Antibody Fv variants against RidA

Target, the bacterial enamine deaminase RidA: MADVPGQQTPSYPFSRAMRAGDFVYISGQIGVKADGKLADGFDAQSRQTMDNIVAALKEQGLTTADVVKCTVMIGDMAKWPEFNTIYRSYFKEGQFPARSAFGANGLALGAALEVDCIAYAPLKGKAK

Starting Fv, with the heavy and light chains each numbered sequentially: VH: QVQLVQSGAEVKKPGSSVKVSCKASGYTFTNYAMSWVRQAPGQGLEYLGIIVIFLGLTNYNEKFKGRVTITADKSTSTAYMELSSLRSEDTAVYYCARGAPIYELLDDYENVWGQGTMVTVSS VL: DVVMTQSPLSLPVTLGQPASISCRSSQSLVDSKGNTDLYWFQQRPGQSPRRLIYKASNRASGVPDRFSGSGSGTDFTLKISRVEAEDVGVYYCMQDREWPYTFGQGTKLEIK

Computed backbone of the complex, before any changes:
Amino acid sequence: MADVPGQQTPSYPFSRAMRAGDFVYISGQIGVKADGKLADGFDAQSRQTMDNIVAALKEQGLTTADVVKCTVMIGDMAKWPEFNTIYRSYFKEGQFPARSAFGANGLALGAALEVDCIAYAPLKGKAK
Amino acid sequence: QVQLVQSGAEVKKPGSSVKVSCKASGYTFTNYAMSWVRQAPGQGLEYLGIIVIFLGLTNYNEKFKGRVTITADKSTSTAYMELSSLRSEDTAVYYCARGAPIYELLDDYENVWGQGTMVTVSS
Amino acid sequence: DVVMTQSPLSLPVTLGQPASISCRSSQSLVDSKGNTDLYWFQQRPGQSPRRLIYKASNRASGVPDRFSGSGSGTDFTLKISRVEAEDVGVYYCMQDREWPYTFGQGTKLEIK
């Protein structure tokens, strides 16, 4: 497949994050590295995916402590224990968000997993 | 049609900073990664860093130890590279280069480089 | 960092004759999908670099078919079947398997 020189590509049809009331919805993240490439292998993609969640939260002035729900999509559910080990390192023990996790038959760009999260970030709660 | 136009040459004293701009046109700026590469006179090429603009993700070459900052202004389709605490060995031509499109399976994308910006660091 | 080592560093060639440039990486450039993350660039005098070869053996669009790349793993070769005057410049191999991406030292091709 080859690029068509001089032809513009449309913007992608999703937002990185959206606020609705007191909640911030983080779009599904896959293990895309800072060079635009997927990380190589499940372990590296799991770490990169969670790093991308953290980066998206940071752009909103938030941390994983603000996260109340995540959804995890995994291409191979046999990798569930390996993912859990990585995932737990991004949260404080005893302060994990609610979570759904399930197998997916295919993910964008052939990613091994995808994660989205919802954060609670009340505008009124910040004022004290 | 795809173009990367960089800011003009700079002469700087040691210890100062330089900020080089790279104005993109002819494509959707946020859909591609942007790299910064330098070349000292008579020498080879080395990467300073890269930004995935849509995701706001950056990666830096640790050789520069926190002296490099790469940013992008989506409203002007312009990427920036700032190098601080300049030394004489930072004298080089600095290039921006368009990387791969994100969220697309495309191997033969048009690899476009800016014209280069000479930065001279001397006392 | 992945070290990229080119040979020769200087390559005088008679016009119309073949040229061959070698590149060796300090580790395998093959990813888990079998792709080889090795690229060749040309830099003509006074110009910005131009990508010639991607993924070890594929010519970029607009690159003449006298250029070819081969190799896998850690050993790679760029060949020019018949050198033309416009081919004068410096040739670099580059890897994007591991950050930071790294270039070879360059091979200066000259017409003798």

All structures and outcomes here were predicted rather than measured, and real binding may differ.

Trial 1. With the starting Fv as the baseline, heavy A100R and E104T raised predicted affinity. In CDR-H3, heavy A100 had made no stable contact, whereas the longer arginine lay against target D35, G36 and K37. Heavy position 104 stayed marginal. Heavy Y32 gained a hydrogen bond to target D3, while heavy D108 lost its hold on target A2 and D3. The arginine's reach plausibly helped, though neither mutation was tested alone. Both were carried forward.

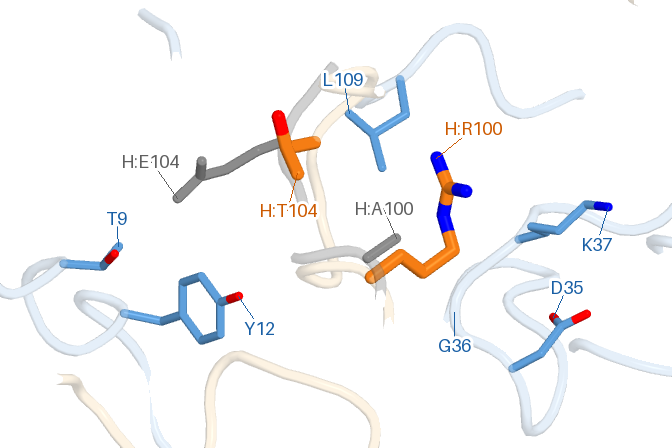
Heavy A100R and E104T, old side chains gray and new ones orange, with target Y12, D35, G36, K37 and L109 in blue. Dashes in these pictures mark polar contacts in a single prediction; the text goes by what most predictions agree on, which may be fewer bonds.

Trial 2. When heavy N31D and L55F were applied, predicted binding fell sharply. Heavy N31 in CDR-H1 had hydrogen-bonded to target P10 and Y12, and heavy L55 in CDR-H2 had rested against target R16 and V32. The variant could not be placed reliably, so the cause remained unclear. The baseline stood.

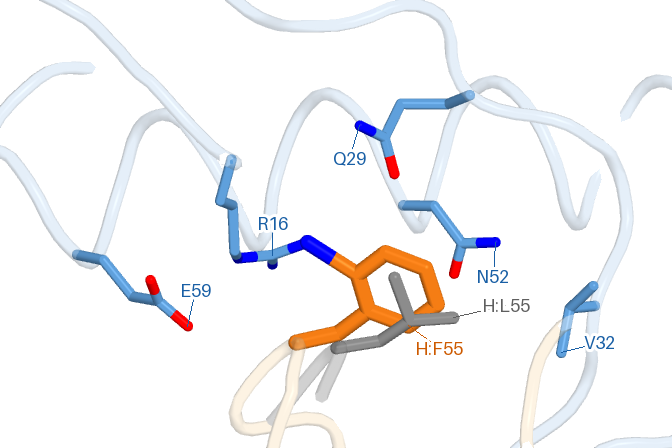
Heavy L55F with target R16, Q29, V32, N52 and E59.

Trial 3. Following heavy F54Y and L55D, the target was predicted to be bound far worse than by the baseline. Heavy F54 had met the rings of target Y12 and F14. No dependable pose emerged, but adding a hydroxyl and a charge to this largely nonpolar stretch of CDR-H2 may have made it costlier to bury. Neither mutation was kept.

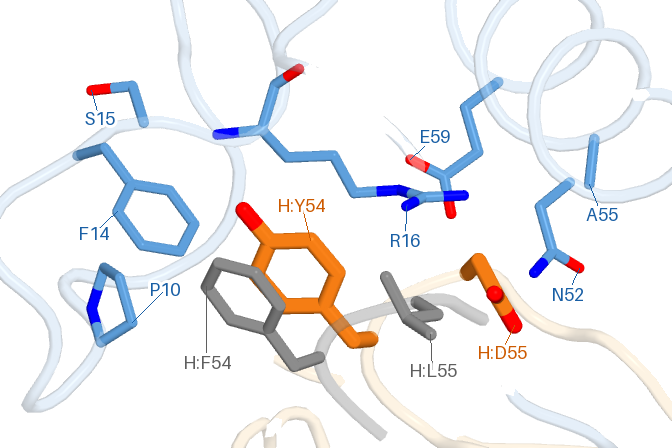
Heavy F54Y and L55D with target P10, F14, R16 and E59.

Trial 4. Heavy I102F and light R97N rendered the modelled binder much less potent than the baseline and were dropped. Heavy I102 had held target Y12 through packing and a backbone hydrogen bond, while light R97 in CDR-L3 had formed a salt bridge with target D40. Crowding by the ring or loss of the charge pair could have been responsible, but the new arrangement was too uncertain to tell.

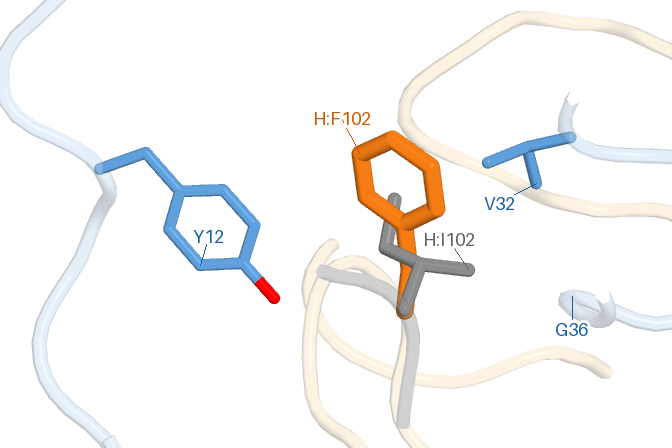
Heavy I102F with target Y12, V32 and G36.

Trial 5. Against the baseline, heavy Y103F and L106S lowered predicted affinity. Lacking the hydroxyl, heavy F103 still touched target Y12, F14 and L109 but no longer I30 or V32. The small, polar heavy S106 gave up the leucine's packing on target A2 and D3. Either loss in CDR-H3 might have mattered, and the pair was set aside.

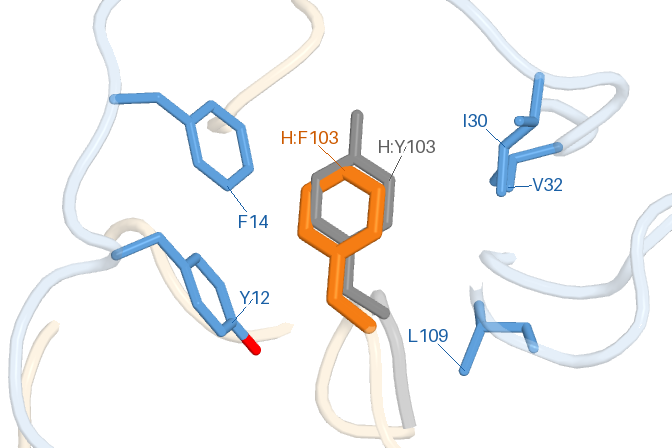
Heavy Y103F with target Y12, F14, I30, V32 and L109.

Trial 6. With heavy Y32N and L55D applied, computed binding went down steeply. Heavy Y32 in CDR-H1 had hydrogen-bonded to target D3 and T9, which a shorter asparagine might not reach. Aspartate again replaced the leucine that had covered target V32. No trustworthy structure was available to separate these effects, and the baseline was retained.

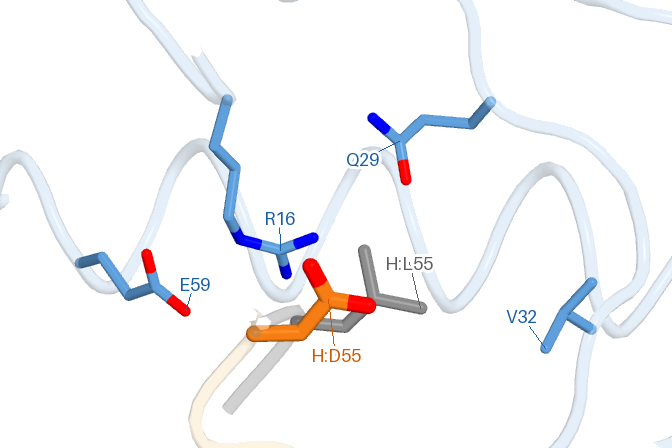
Heavy L55D with target R16, Q29, V32 and E59.

Trial 7. After heavy Y103L and T104D, the target was expected to be bound far more weakly than by the baseline. Heavy Y103 had spanned a hydrophobic patch of target Y12, F14, I30, V32 and L109, whereas heavy T104 had only grazed target L109. Losing the broad ring seemed the likelier cause, although the variant had no reliable pose. Both mutations were discarded.

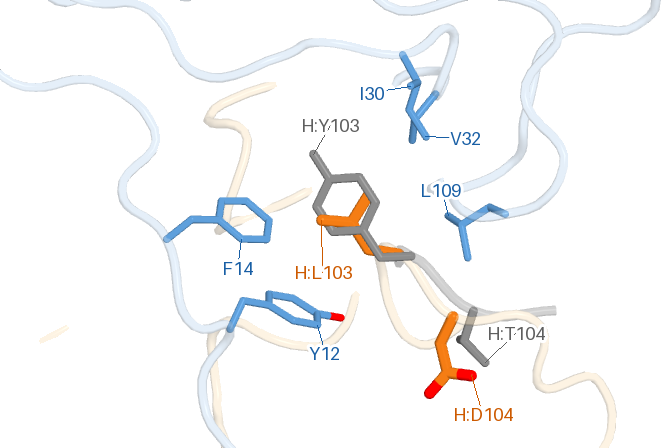
Heavy Y103L and T104D with target Y12, F14, I30, V32 and L109.

Trial 8. Heavy F54P and L106D left the binder less potent than the baseline in the prediction. Proline lost the aromatic contacts with target Y12 and F14. Heavy D106 exchanged packing on target D3 for M1 and hydrogen-bonded to the backbone of target A2. That bond and a few contacts gained elsewhere apparently did not offset the losses, which included heavy R100 against target D35. The baseline stayed.

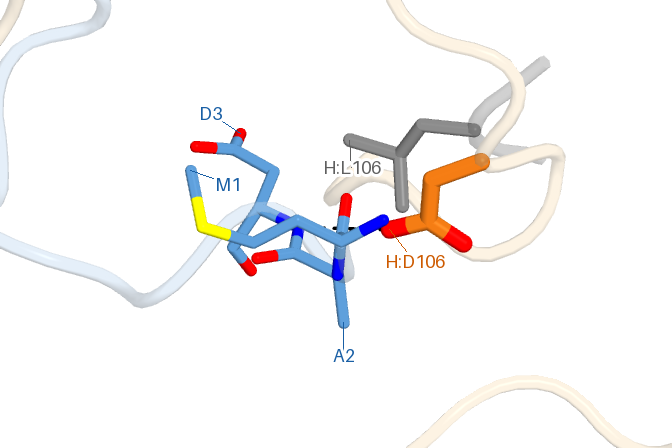
Heavy L106D with target M1, A2 and D3.

Trial 9. Relative to the baseline, heavy N59F and R100V greatly lowered computed affinity and were not kept. Heavy N59 in CDR-H2 had only brushed target A34, while heavy R100 had stretched along target D35, G36 and K37. Valine may have been too short for that role, or phenylalanine too bulky for its site; the model settled on no clear pose.

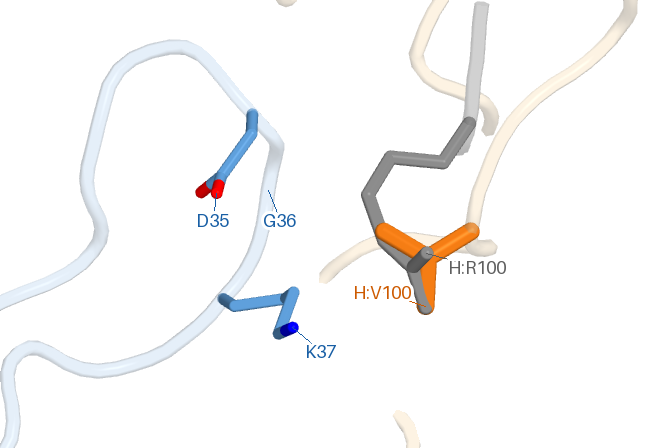
Heavy R100V with target D35, G36 and K37.

Trial 10. When heavy V52L and light Y101T were introduced, predicted binding stayed about flat. Heavy L52 in CDR-H2 gained a backbone-to-backbone hydrogen bond with target A34 and packed against target G36 in place of D35. Light T101 in CDR-L3 lost the tyrosine's hydrogen bond and packing with target D35. A gain and a loss may have cancelled, and the baseline was unchanged.

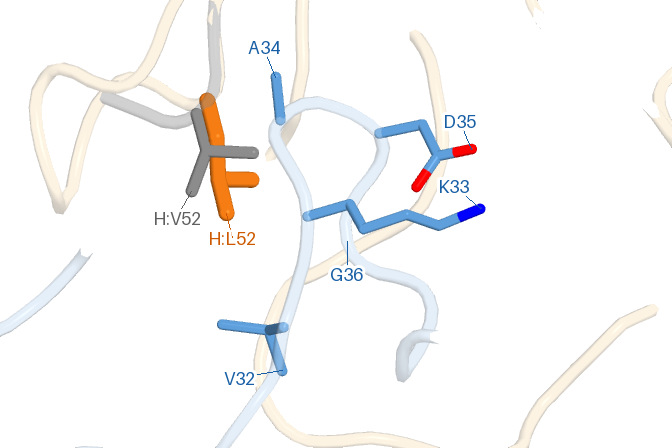
Heavy V52L with target V32, A34, D35 and G36.

Trial 11. Following heavy I102K, the target was predicted to be bound worse than by the baseline. The lysine still touched target Y12, but the backbone hydrogen bond was gone and the pose shifted. Heavy T28 and N31 also lost their hydrogen bonds to target T9, P10 and Y12. This suggested that the branched, nonpolar isoleucine helped align both CDR-H3 and CDR-H1 with that target loop. Isoleucine was retained.

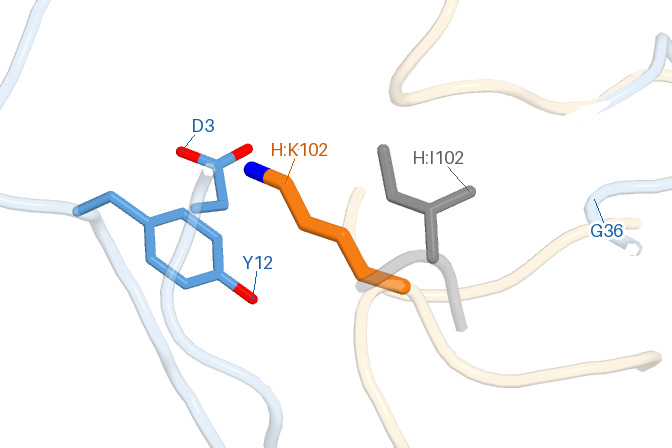
Heavy I102K with target D3, Y12 and G36.

Trial 12. Heavy I50W and V52W made the binder's expected potency far lower than the baseline's. Both original CDR-H2 side chains had sat against target D35, with heavy V52 also touching target A34. Two tryptophans probably left too little room for this target loop, though no credible pose was obtained to show it. Neither was carried forward.

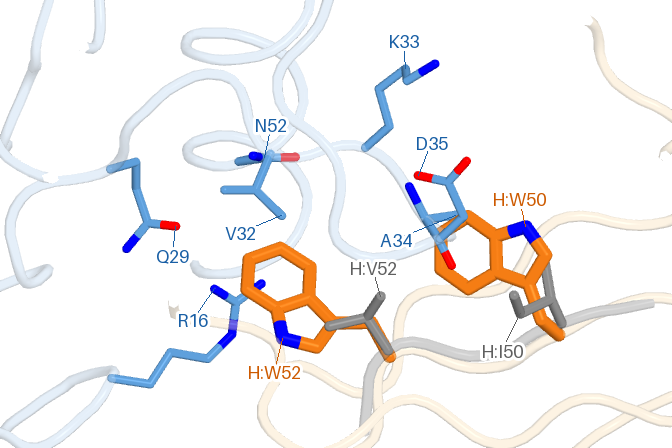
Heavy I50W and V52W, laid onto the baseline pose, with target V32, K33, A34 and D35.

Trial 13. Compared with the baseline, heavy L55D and light Y101L reduced predicted affinity severely and were dropped. Leucine could not supply the side-chain hydrogen bond that light Y101 had made to target D35. As in trials 3 and 6, a variant with heavy D55 could not be positioned with confidence. That pointed to the aspartate as a liability, though it always came with another mutation.

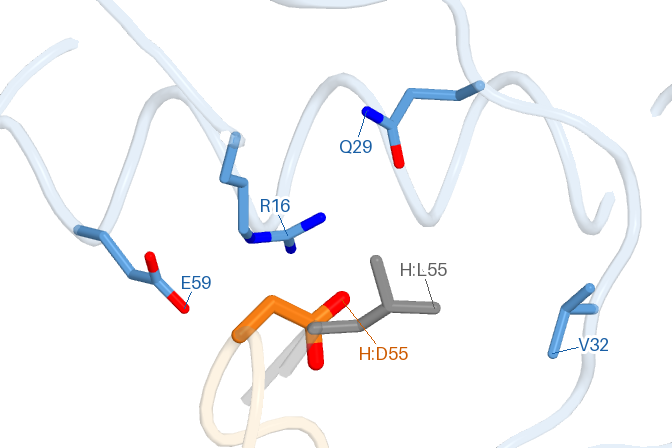
Heavy L55D, laid onto the baseline pose, with target R16, Q29, V32 and E59.

Trial 14. When heavy V52L was applied alone, predicted binding went up. The backbone hydrogen bond to target A34 and the packing on target G36 appeared again, and heavy I50 also reached target A34. These gains seemed to outweigh the lost contacts of heavy L55 with target V32 and of the heavy N31 backbone with target Y12. The result implied that light Y101T had erased the benefit in trial 10. This variant became the baseline.

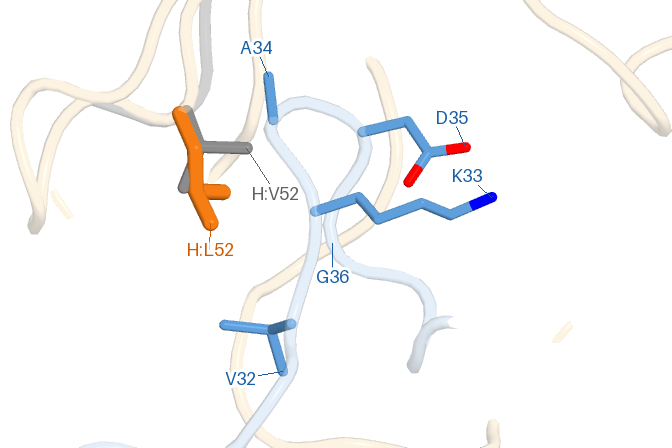
Heavy V52L with target V32, K33, A34, D35 and G36.

Trial 15. Following heavy L52A and light Y101H, the target was predicted to be bound better than by the new baseline. Heavy A52 gave up target G36 but kept its packing and backbone bond with target A34, so that bond did not require leucine's bulk. Light H101 preserved the hydrogen bond and packing with target D35. Heavy L55 and Y103 gained contact with target V32, and heavy N31 recovered its bond to target Y12, although heavy I102 stopped packing there. Smaller side chains may have let neighbouring loops settle closer, but the credit could not be divided. Both mutations entered the baseline.

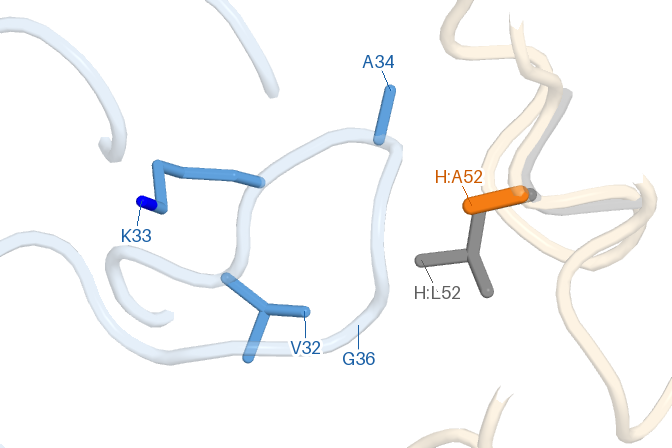
Heavy L52A with target V32, K33, A34 and G36.

Trial 16. Heavy L55F and E110D rendered the modelled binder less potent than the baseline. Heavy F55 kept its contacts with target R16, but both it and heavy Y103 lost target V32. In CDR-H3, heavy D110 only skimmed target D3 and P5, where the glutamate had made no lasting contact. A poorer fit of the rigid ring was a plausible cause, consistent with trial 2. Neither mutation was kept.

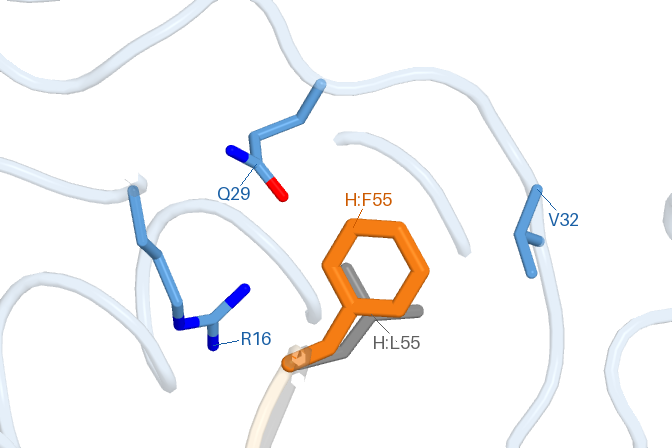
Heavy L55F with target R16, Q29 and V32.

The best design came from trial 15 and was predicted to bind far better than the start, from which it differed by heavy V52A, A100R and E104T and light Y101H.

Final Fv: VH: QVQLVQSGAEVKKPGSSVKVSCKASGYTFTNYAMSWVRQAPGQGLEYLGIIAIFLGLTNYNEKFKGRVTITADKSTSTAYMELSSLRSEDTAVYYCARGRPIYTLLDDYENVWGQGTMVTVSS VL: DVVMTQSPLSLPVTLGQPASISCRSSQSLVDSKGNTDLYWFQQRPGQSPRRLIYKASNRASGVPDRFSGSGSGTDFTLKISRVEAEDVGVYYCMQDREWPHTFGQGTKLEIK

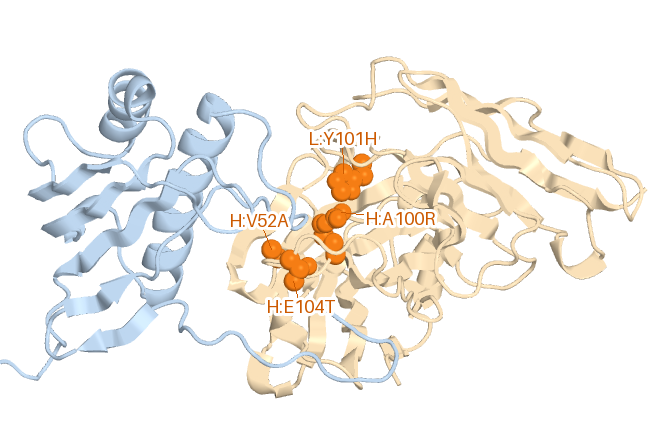
The whole final complex, with the target pale blue, the binder pale orange and the side chains that differ from the start as orange spheres.

The predictions favored hydrophobic cover for target Y12, F14 and V32: phenylalanine at heavy 54, leucine at heavy 55, tyrosine at heavy 103, and isoleucine at heavy 102 with its backbone bonded to target Y12. Hydrogen bonds from heavy T28, N31 and Y32 held the same target loop.

Along target A34 to K37, they favored alanine or leucine at heavy 52 with a backbone bond to target A34, a long arginine at heavy 100 (tested together with heavy T104), and a hydrogen-bonding ring, histidine or tyrosine, at light 101. Salt bridges from heavy R98 to target D3, light D37 and D96 to target K37, and light R97 to target D40 completed the main contacts, though none was tested in isolation.

The predictions most directly disfavored lysine at heavy 102 and threonine at light 101. Paired mutations also argued, less conclusively, against aspartate or phenylalanine at heavy 55, tryptophans at heavy 50 and 52, and removing the rings at heavy 54 and 103.